Side-chain preferences of a minibinder against a MerR-type protein

The chemical problem at this site is to cover a largely nonpolar surface, spread over several helices and loops, while accommodating the polar side chains and backbone groups scattered through it. The target is an HTH MerR-type domain-containing protein from Lactobacillaceae, and the binder is a three-helix minibinder of 67 residues.

Target sequence: MTNINPFSILKNVALGSTQVAHAAGVTSRQLRYWETQGYIKSLPEMVSNTRQYNLATVIKVMAIKQGLDSGLSLSGAVEAAKNIRDQSNYIGRFISETYQGYQQNNDGTVTLDFGSVKDHPEEKVTGVIGNKDSYFKITK

Starting binder: ESLLQLYYREVVEKLSKEEQEQVLFFLISFAAVLTIEAEKTGLEAAFKDMIEELIEVIEELSERISQ

Predicted complex (target, then binder):
Amino acid sequence: MTNINPFSILKNVALGSTQVAHAAGVTSRQLRYWETQGYIKSLPEMVSNTRQYNLATVIKVMAIKQGLDSGLSLSGAVEAAKNIRDQSNYIGRFISETYQGYQQNNDGTVTLDFGSVKDHPEEKVTGVIGNKDSYFKITK
Amino acid sequence: ESLLQLYYREVVEKLSKEEQEQVLFFLISFAAVLTIEAEKTGLEAAFKDMIEELIEVIEELSERISQ
Repeated sequence: MTNINPFSILKNVALGSTQVAHAAGVTSRQLRYWETQGYIKSLPEMVSNTRQYNLATVIKVMAIKQGLDSGLSLSGAVEAAKNIRDQSNYIGRFISETYQGYQQNNDGTVTLDFGSVKDHPEEKVTGVIGNKDSYFKITK
Repeated sequence: ESLLQLYYREVVEKLSKEEQEQVLFFLISFAAVLTIEAEKTGLEAAFKDMIEELIEVIEELSERISQ
């Protein structure tokens, strides 16, 4: 059985750096500079001489360029892009690893099943999308 | 052609439906976080075009998966 990271697609599906530069409206020199500074990373590739960027990096390049075009400093654009990308990745991973399903209730609310509290199999973590707000609760 | 549209055409359209669903979930999550964080930090104008572009790709991909 293959252990598949639920977000493995984000690591392995890539564009070449020249395509990314052209489409993003930046130069290949700018992308190399951003890599040198650690602002973005190409895939660790030993088989090809061509730099490849996965979806997460493509999104970061796009966010950095957009921030620059709007007047942010490079460091400000990078920090904003990093924070947004990191949050998205962690939230997505956490939900993909814990979420188990939902049930629509008769009163129009929705219950989300997030599994049991670690080491407490009798205590379930339940999300509720209510009529006025959304919240978590522990149920038994 | 924007970078995200290029990625969609060159990569995403060639993925399996299951892989496309993973991309869709990530893009929705990213658009939501970007909108929330831009609002919290006063950067709505800075990321407006990117948010609109993400929404366009999300809609296209969602429709493709439903087909």

Every structure and every verdict on binding here comes from computation, and none from measurement. Each candidate is made from, and compared with, the best design so far, called the reference, which is initially the starting binder.

The first candidate carries L15E, in a binder loop where leucine rests against the target's V13. With this edit, the complex is predicted to hold about as before. Glutamate keeps the contact, presumably through its methylene groups, but the edit is not retained.

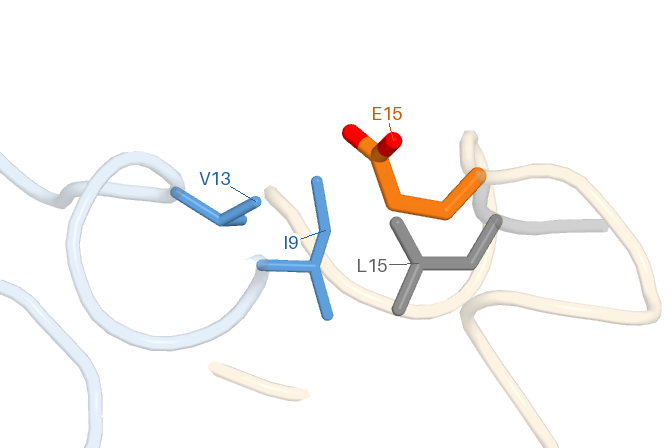
L15E beside target I9 and V13, with the old side chain gray, the new one orange and target residues blue. Only one of the repeated predictions is pictured each time, with dashes for its possible hydrogen bonds; the text follows the consensus of the predictions, so the two can differ.

A45P, A46R and F47R come together in the binder's third helix. A45 grazes target S70, the backbone of A46 hydrogen-bonds to target Q66 and S70, and F47 lies against target A63, Q66 and A80. The predicted effect is strongly unfavorable, and no reliable pose emerges. Proline may disturb the helix and the arginines may bury charge, but their effects cannot be separated.

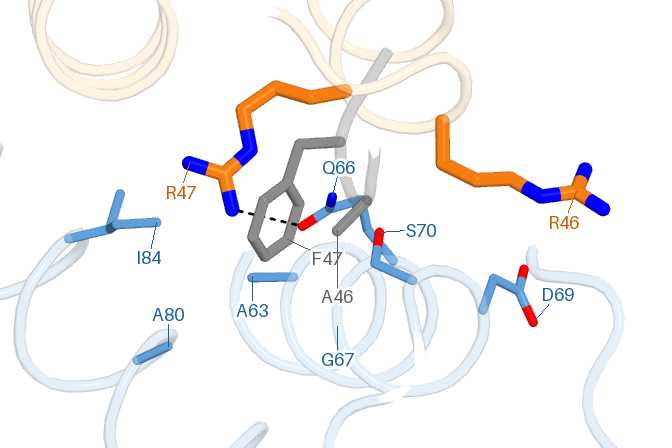
F47R and A46R near target A63, Q66, G67, S70 and A80.

E1W, Q22M and V23A alter the binder's N-terminus, which skims target A23, and two second-helix residues that respectively meet target I9 and brush target L55. This candidate is expected to bind more loosely than the reference. Its placement is uncertain, and no single edit can be blamed.

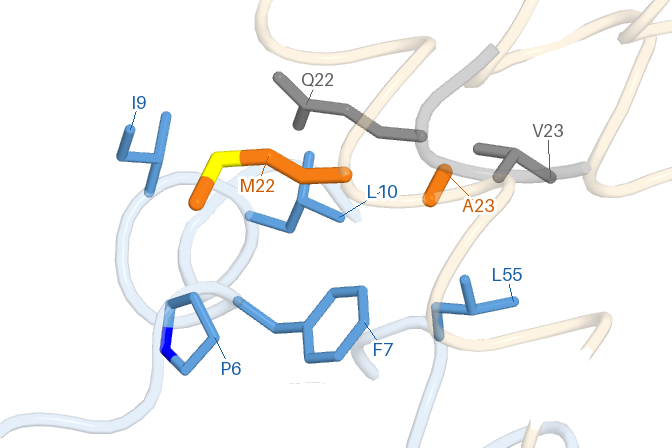
Q22M and V23A near target I9, L10 and L55.

V23F enlarges the binder valine that just reaches target L55. When it is introduced, the modelled complex is weaker. There is no dependable pose to inspect, although a phenyl ring may be too large for the space.

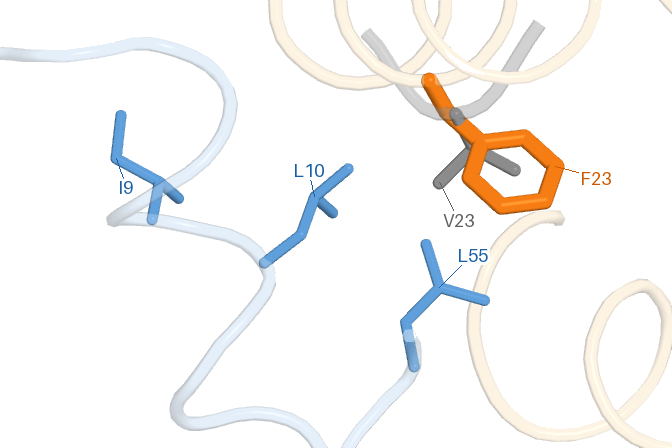
V23F beside target I9, L10 and L55.

A46L replaces the binder alanine whose backbone bonds to target Q66 and S70. Once it is made, the predicted interaction is undermined and the pose becomes uncertain. A short side chain may be what lets the helix approach so closely.

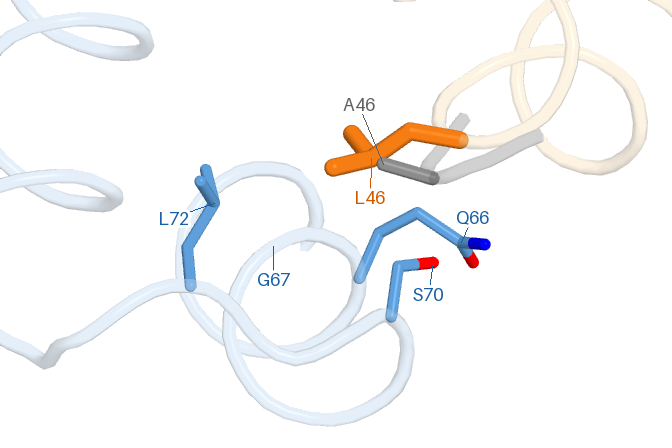
A46L beside target Q66, G67, S70 and L72.

Y7W changes a first-helix tyrosine that lies among target V13, L15, L55 and V58 and hydrogen-bonds to the V13 backbone. Owing to this edit, the computed complex weakens, with no trustworthy pose. Tryptophan is broader and lacks the hydroxyl, so it plausibly matches neither the recess nor its polar partner.

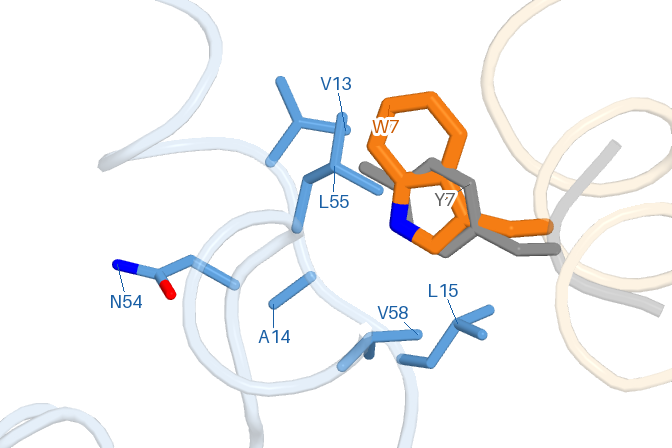
Y7W among target V13, A14, L15, L55 and V58.

V11L lengthens a binder side chain that sits against target V13 and L15. The prediction for binding is unfavorable, and the binder cannot be placed with confidence. Both residues are nonpolar, which suggests that shape matters here.

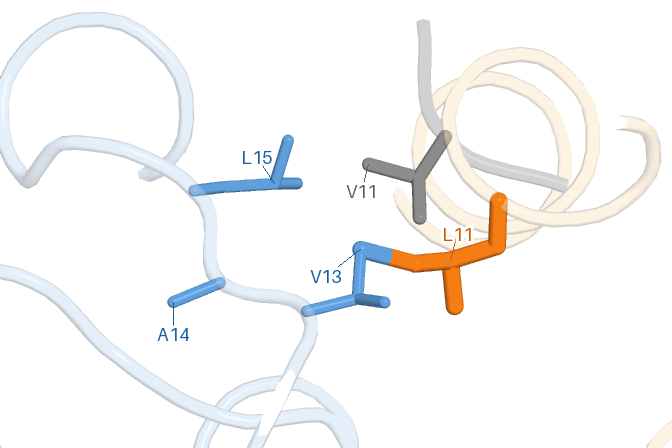
V11L beside target V13, A14 and L15.

E1D shortens the binder's terminal residue, which makes only glancing contact with target A23. Predicted binding is on par with the reference, which stays. Aspartate keeps both the charge and the marginal contact, so little change is unsurprising.

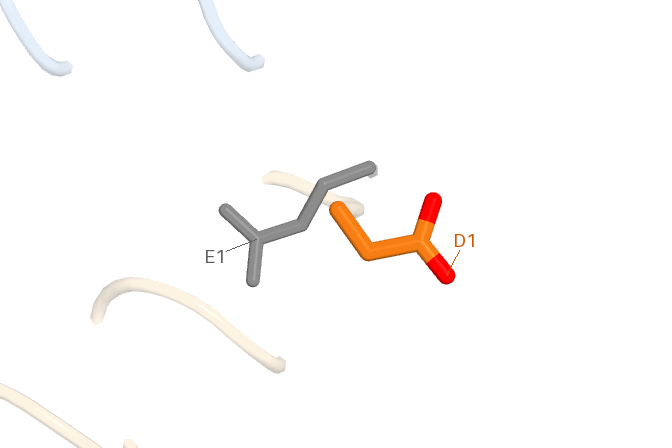
E1D, with no target residue close enough to be drawn.

Y7N, E10D and L43H combine edits to the binder tyrosine bonded to the target's V13 backbone, a glutamate against target L15, and a leucine against target L72. When they are introduced, the predicted complex is much weaker and has no reliable pose. Each removes nonpolar surface, a plausible shared cost that cannot be apportioned.

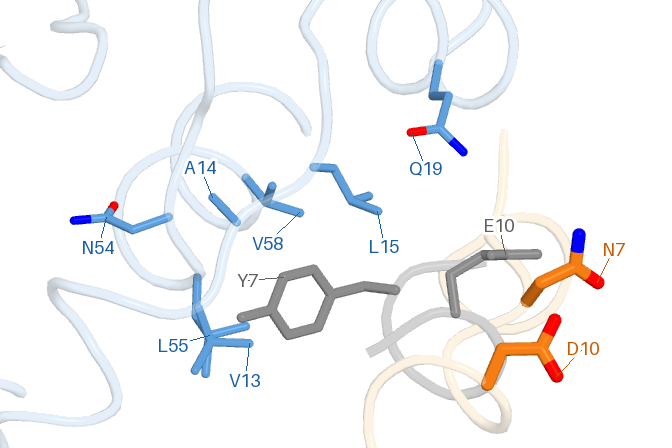
Y7N and E10D, laid onto the earlier design's pose, near target V13, L15, Q19 and L55.

L3Y concerns a first-helix leucine nestled among target V20, A23, A24, V58, V61 and M62. Once it is made, the computed interaction is severely undermined. No convincing pose remains, probably because this aliphatic pocket cannot house a long, rigid ring with a polar tip.

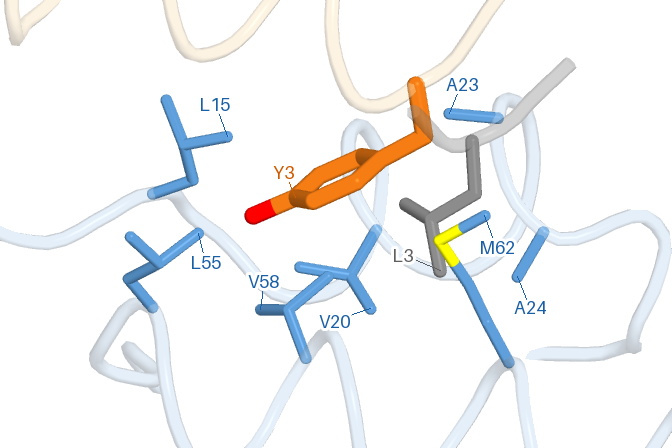
L3Y among target V20, A23, A24, V58 and M62.

V33I adds a carbon to a second-helix residue touching target I84 and Q87. With this edit, the modelled complex holds about as well as before. Isoleucine also reaches target S88 and I91, but the wider contact brings no evident benefit and is not carried forward.

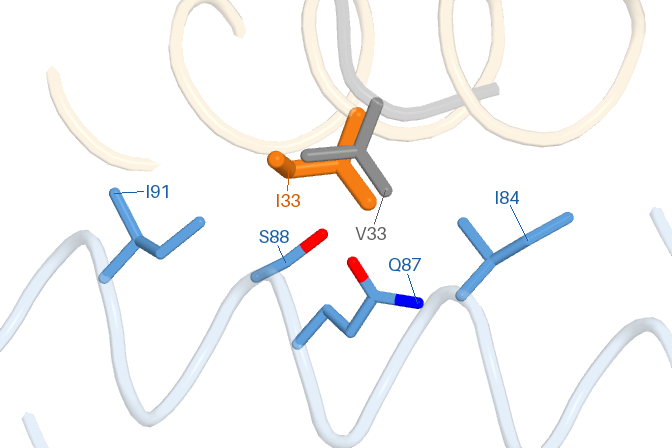
V33I beside target I84, Q87, S88 and I91.

F30Y adds a hydroxyl to the second-helix ring lying against target I59, I84, R85 and S88. The predicted effect on binding is strongly favorable, and this candidate becomes the reference. Y30 keeps these neighbors except R85. Elsewhere, binder Y7 gains a hydrogen bond to the target's L55 backbone, while binder L6 and F47 lose target A23 and A80, respectively. The hydroxyl may suit this partly polar setting, but it shows no hydrogen bond to the target, and the contacts do not explain so large a gain.

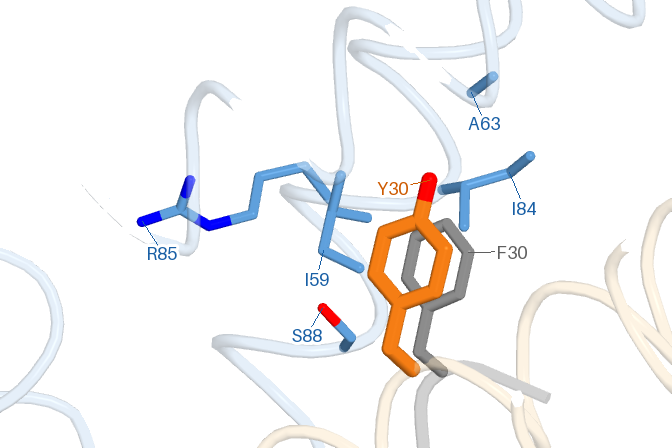
F30Y among target I59, A63, I84, R85 and S88.

V11L, Y30M and A46Q alter binder residues that touch, in turn, target V13 and L15, target I59, I84 and S88, and target S70. The candidate is expected to bind far more loosely than the reference, and its pose is unresolved. V11L has already fared worse alone, so the loss cannot simply be assigned to removing the ring at position 30.

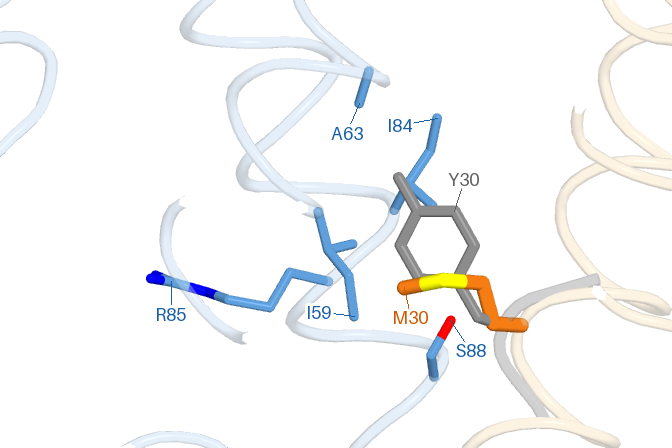
Y30M among target I59, A63, I84, R85 and S88.

E19Y, F25N and L34W all lie in the binder's second helix. E19 meets target I9, F25 covers target P6, F7, G92, I95 and S96, and L34 touches target I84. When they are introduced, the modelled complex is far weaker. Y19 keeps I9 and W34 adds target A63 to I84, but N25 only grazes target M1 and S96. Uncovering the patch beneath the phenylalanine is a likely cause, though it is not tested alone.

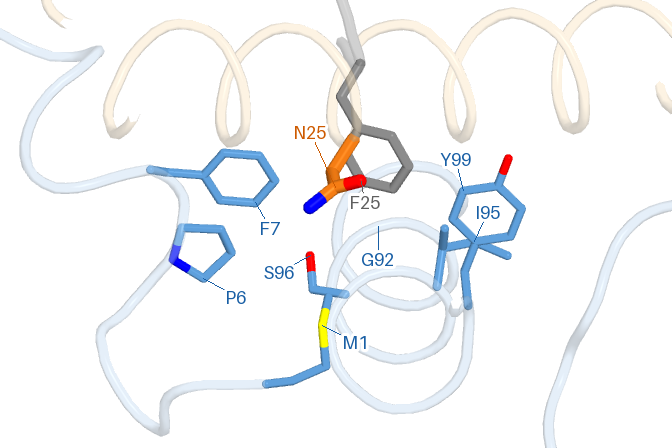
F25N near target P6, F7, G92, I95 and S96.

E37Y replaces a second-helix glutamate that lies against target I84 and hydrogen-bonds to target Q87. Once it is made, the predicted interaction is strengthened, and the reference takes up the edit. Y37 gives up Q87 and lies across target A80, N83 and I84. Covering this partly nonpolar surface with a ring appears to be worth more than the lost bond.

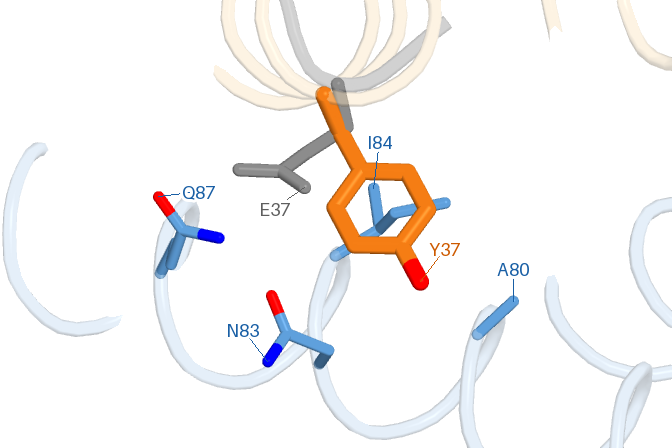
E37Y beside target A80, N83, I84 and Q87.

L3V, Q22E and S29N come together. Binder L3 fills the pocket around target V20 and V58, Q22 hydrogen-bonds to the target's I9 backbone, and S29 skims target F7, S88 and G92. Owing to these edits, the computed complex strengthens, and all three enter the reference. V3 keeps the leucine's neighbors, E22 touches I9 without the bond, and N29 brushes S88, G92 and target I91. Binder Y7 also reaches target N54, and the backbone of binder Y30 bonds to S88. The binder may settle more snugly, but no one edit can take the credit.

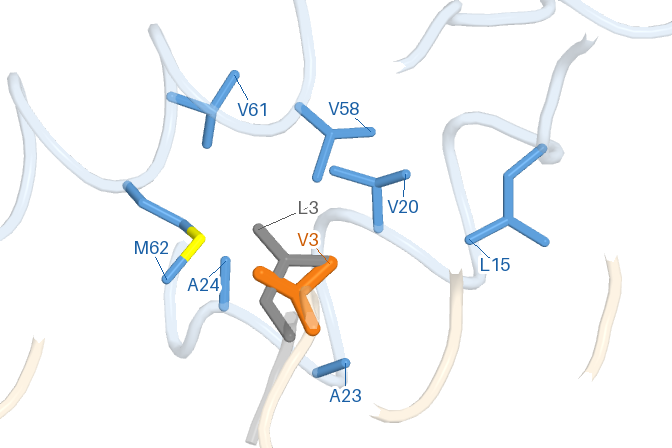
L3V among target V20, A23, A24, V58 and M62.

F26I replaces a second-helix ring that spans target F7, L10, L55, I59 and R85. The predicted effect is neutral, and the reference stands. I26 keeps only L10 and L55, and the binder's bonds to the L55 backbone and S88 disappear. New contacts, from binder E22 to target P6 and binder L27 to L55, may compensate.

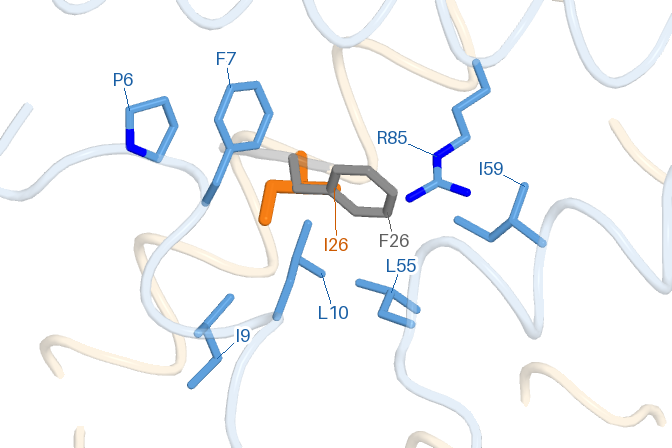
F26I among target F7, L10, L55, I59 and R85.

The best design carries L3V, Q22E, S29N, F30Y and E37Y. It has a confidently modelled interface and is predicted to bind far better than the starting binder.

Final binder: ESVLQLYYREVVEKLSKEEQEEVLFFLINYAAVLTIYAEKTGLEAAFKDMIEELIEVIEELSERISQ

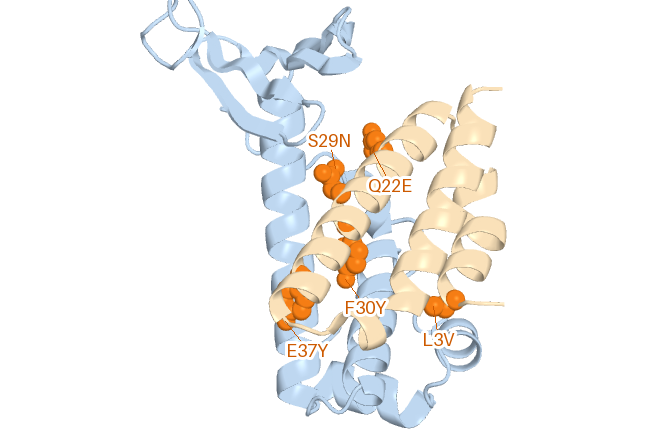
The final complex, with the target pale blue, the binder pale orange and side chains that differ from the start as orange spheres.

Along the binder's first helix, the predictions favor a close fit: valine or leucine at position 3 in the pocket around target V20 and V58, tyrosine at 7 to bond with the target backbone, and valine at 11 against target V13 and L15. Along the second helix, they favor tyrosines at 30 and 37, both against target I84, and more tentatively phenylalanine at 25 near target G92. Position 26 accepts phenylalanine or isoleucine against target L10 and L55. In the third helix, binder F47 and M50 cover target A63 and Q66, although neither is tested alone, and alanine is preferred at 46.

The conservative edits at binder positions 1 and 33, and an acid at 15, make little predicted difference. What the predictions chiefly advise against is extra bulk at binder positions 3, 7, 11, 23 and 46 and, on the weaker evidence of combined edits, replacing nonpolar contact residues with polar or charged ones.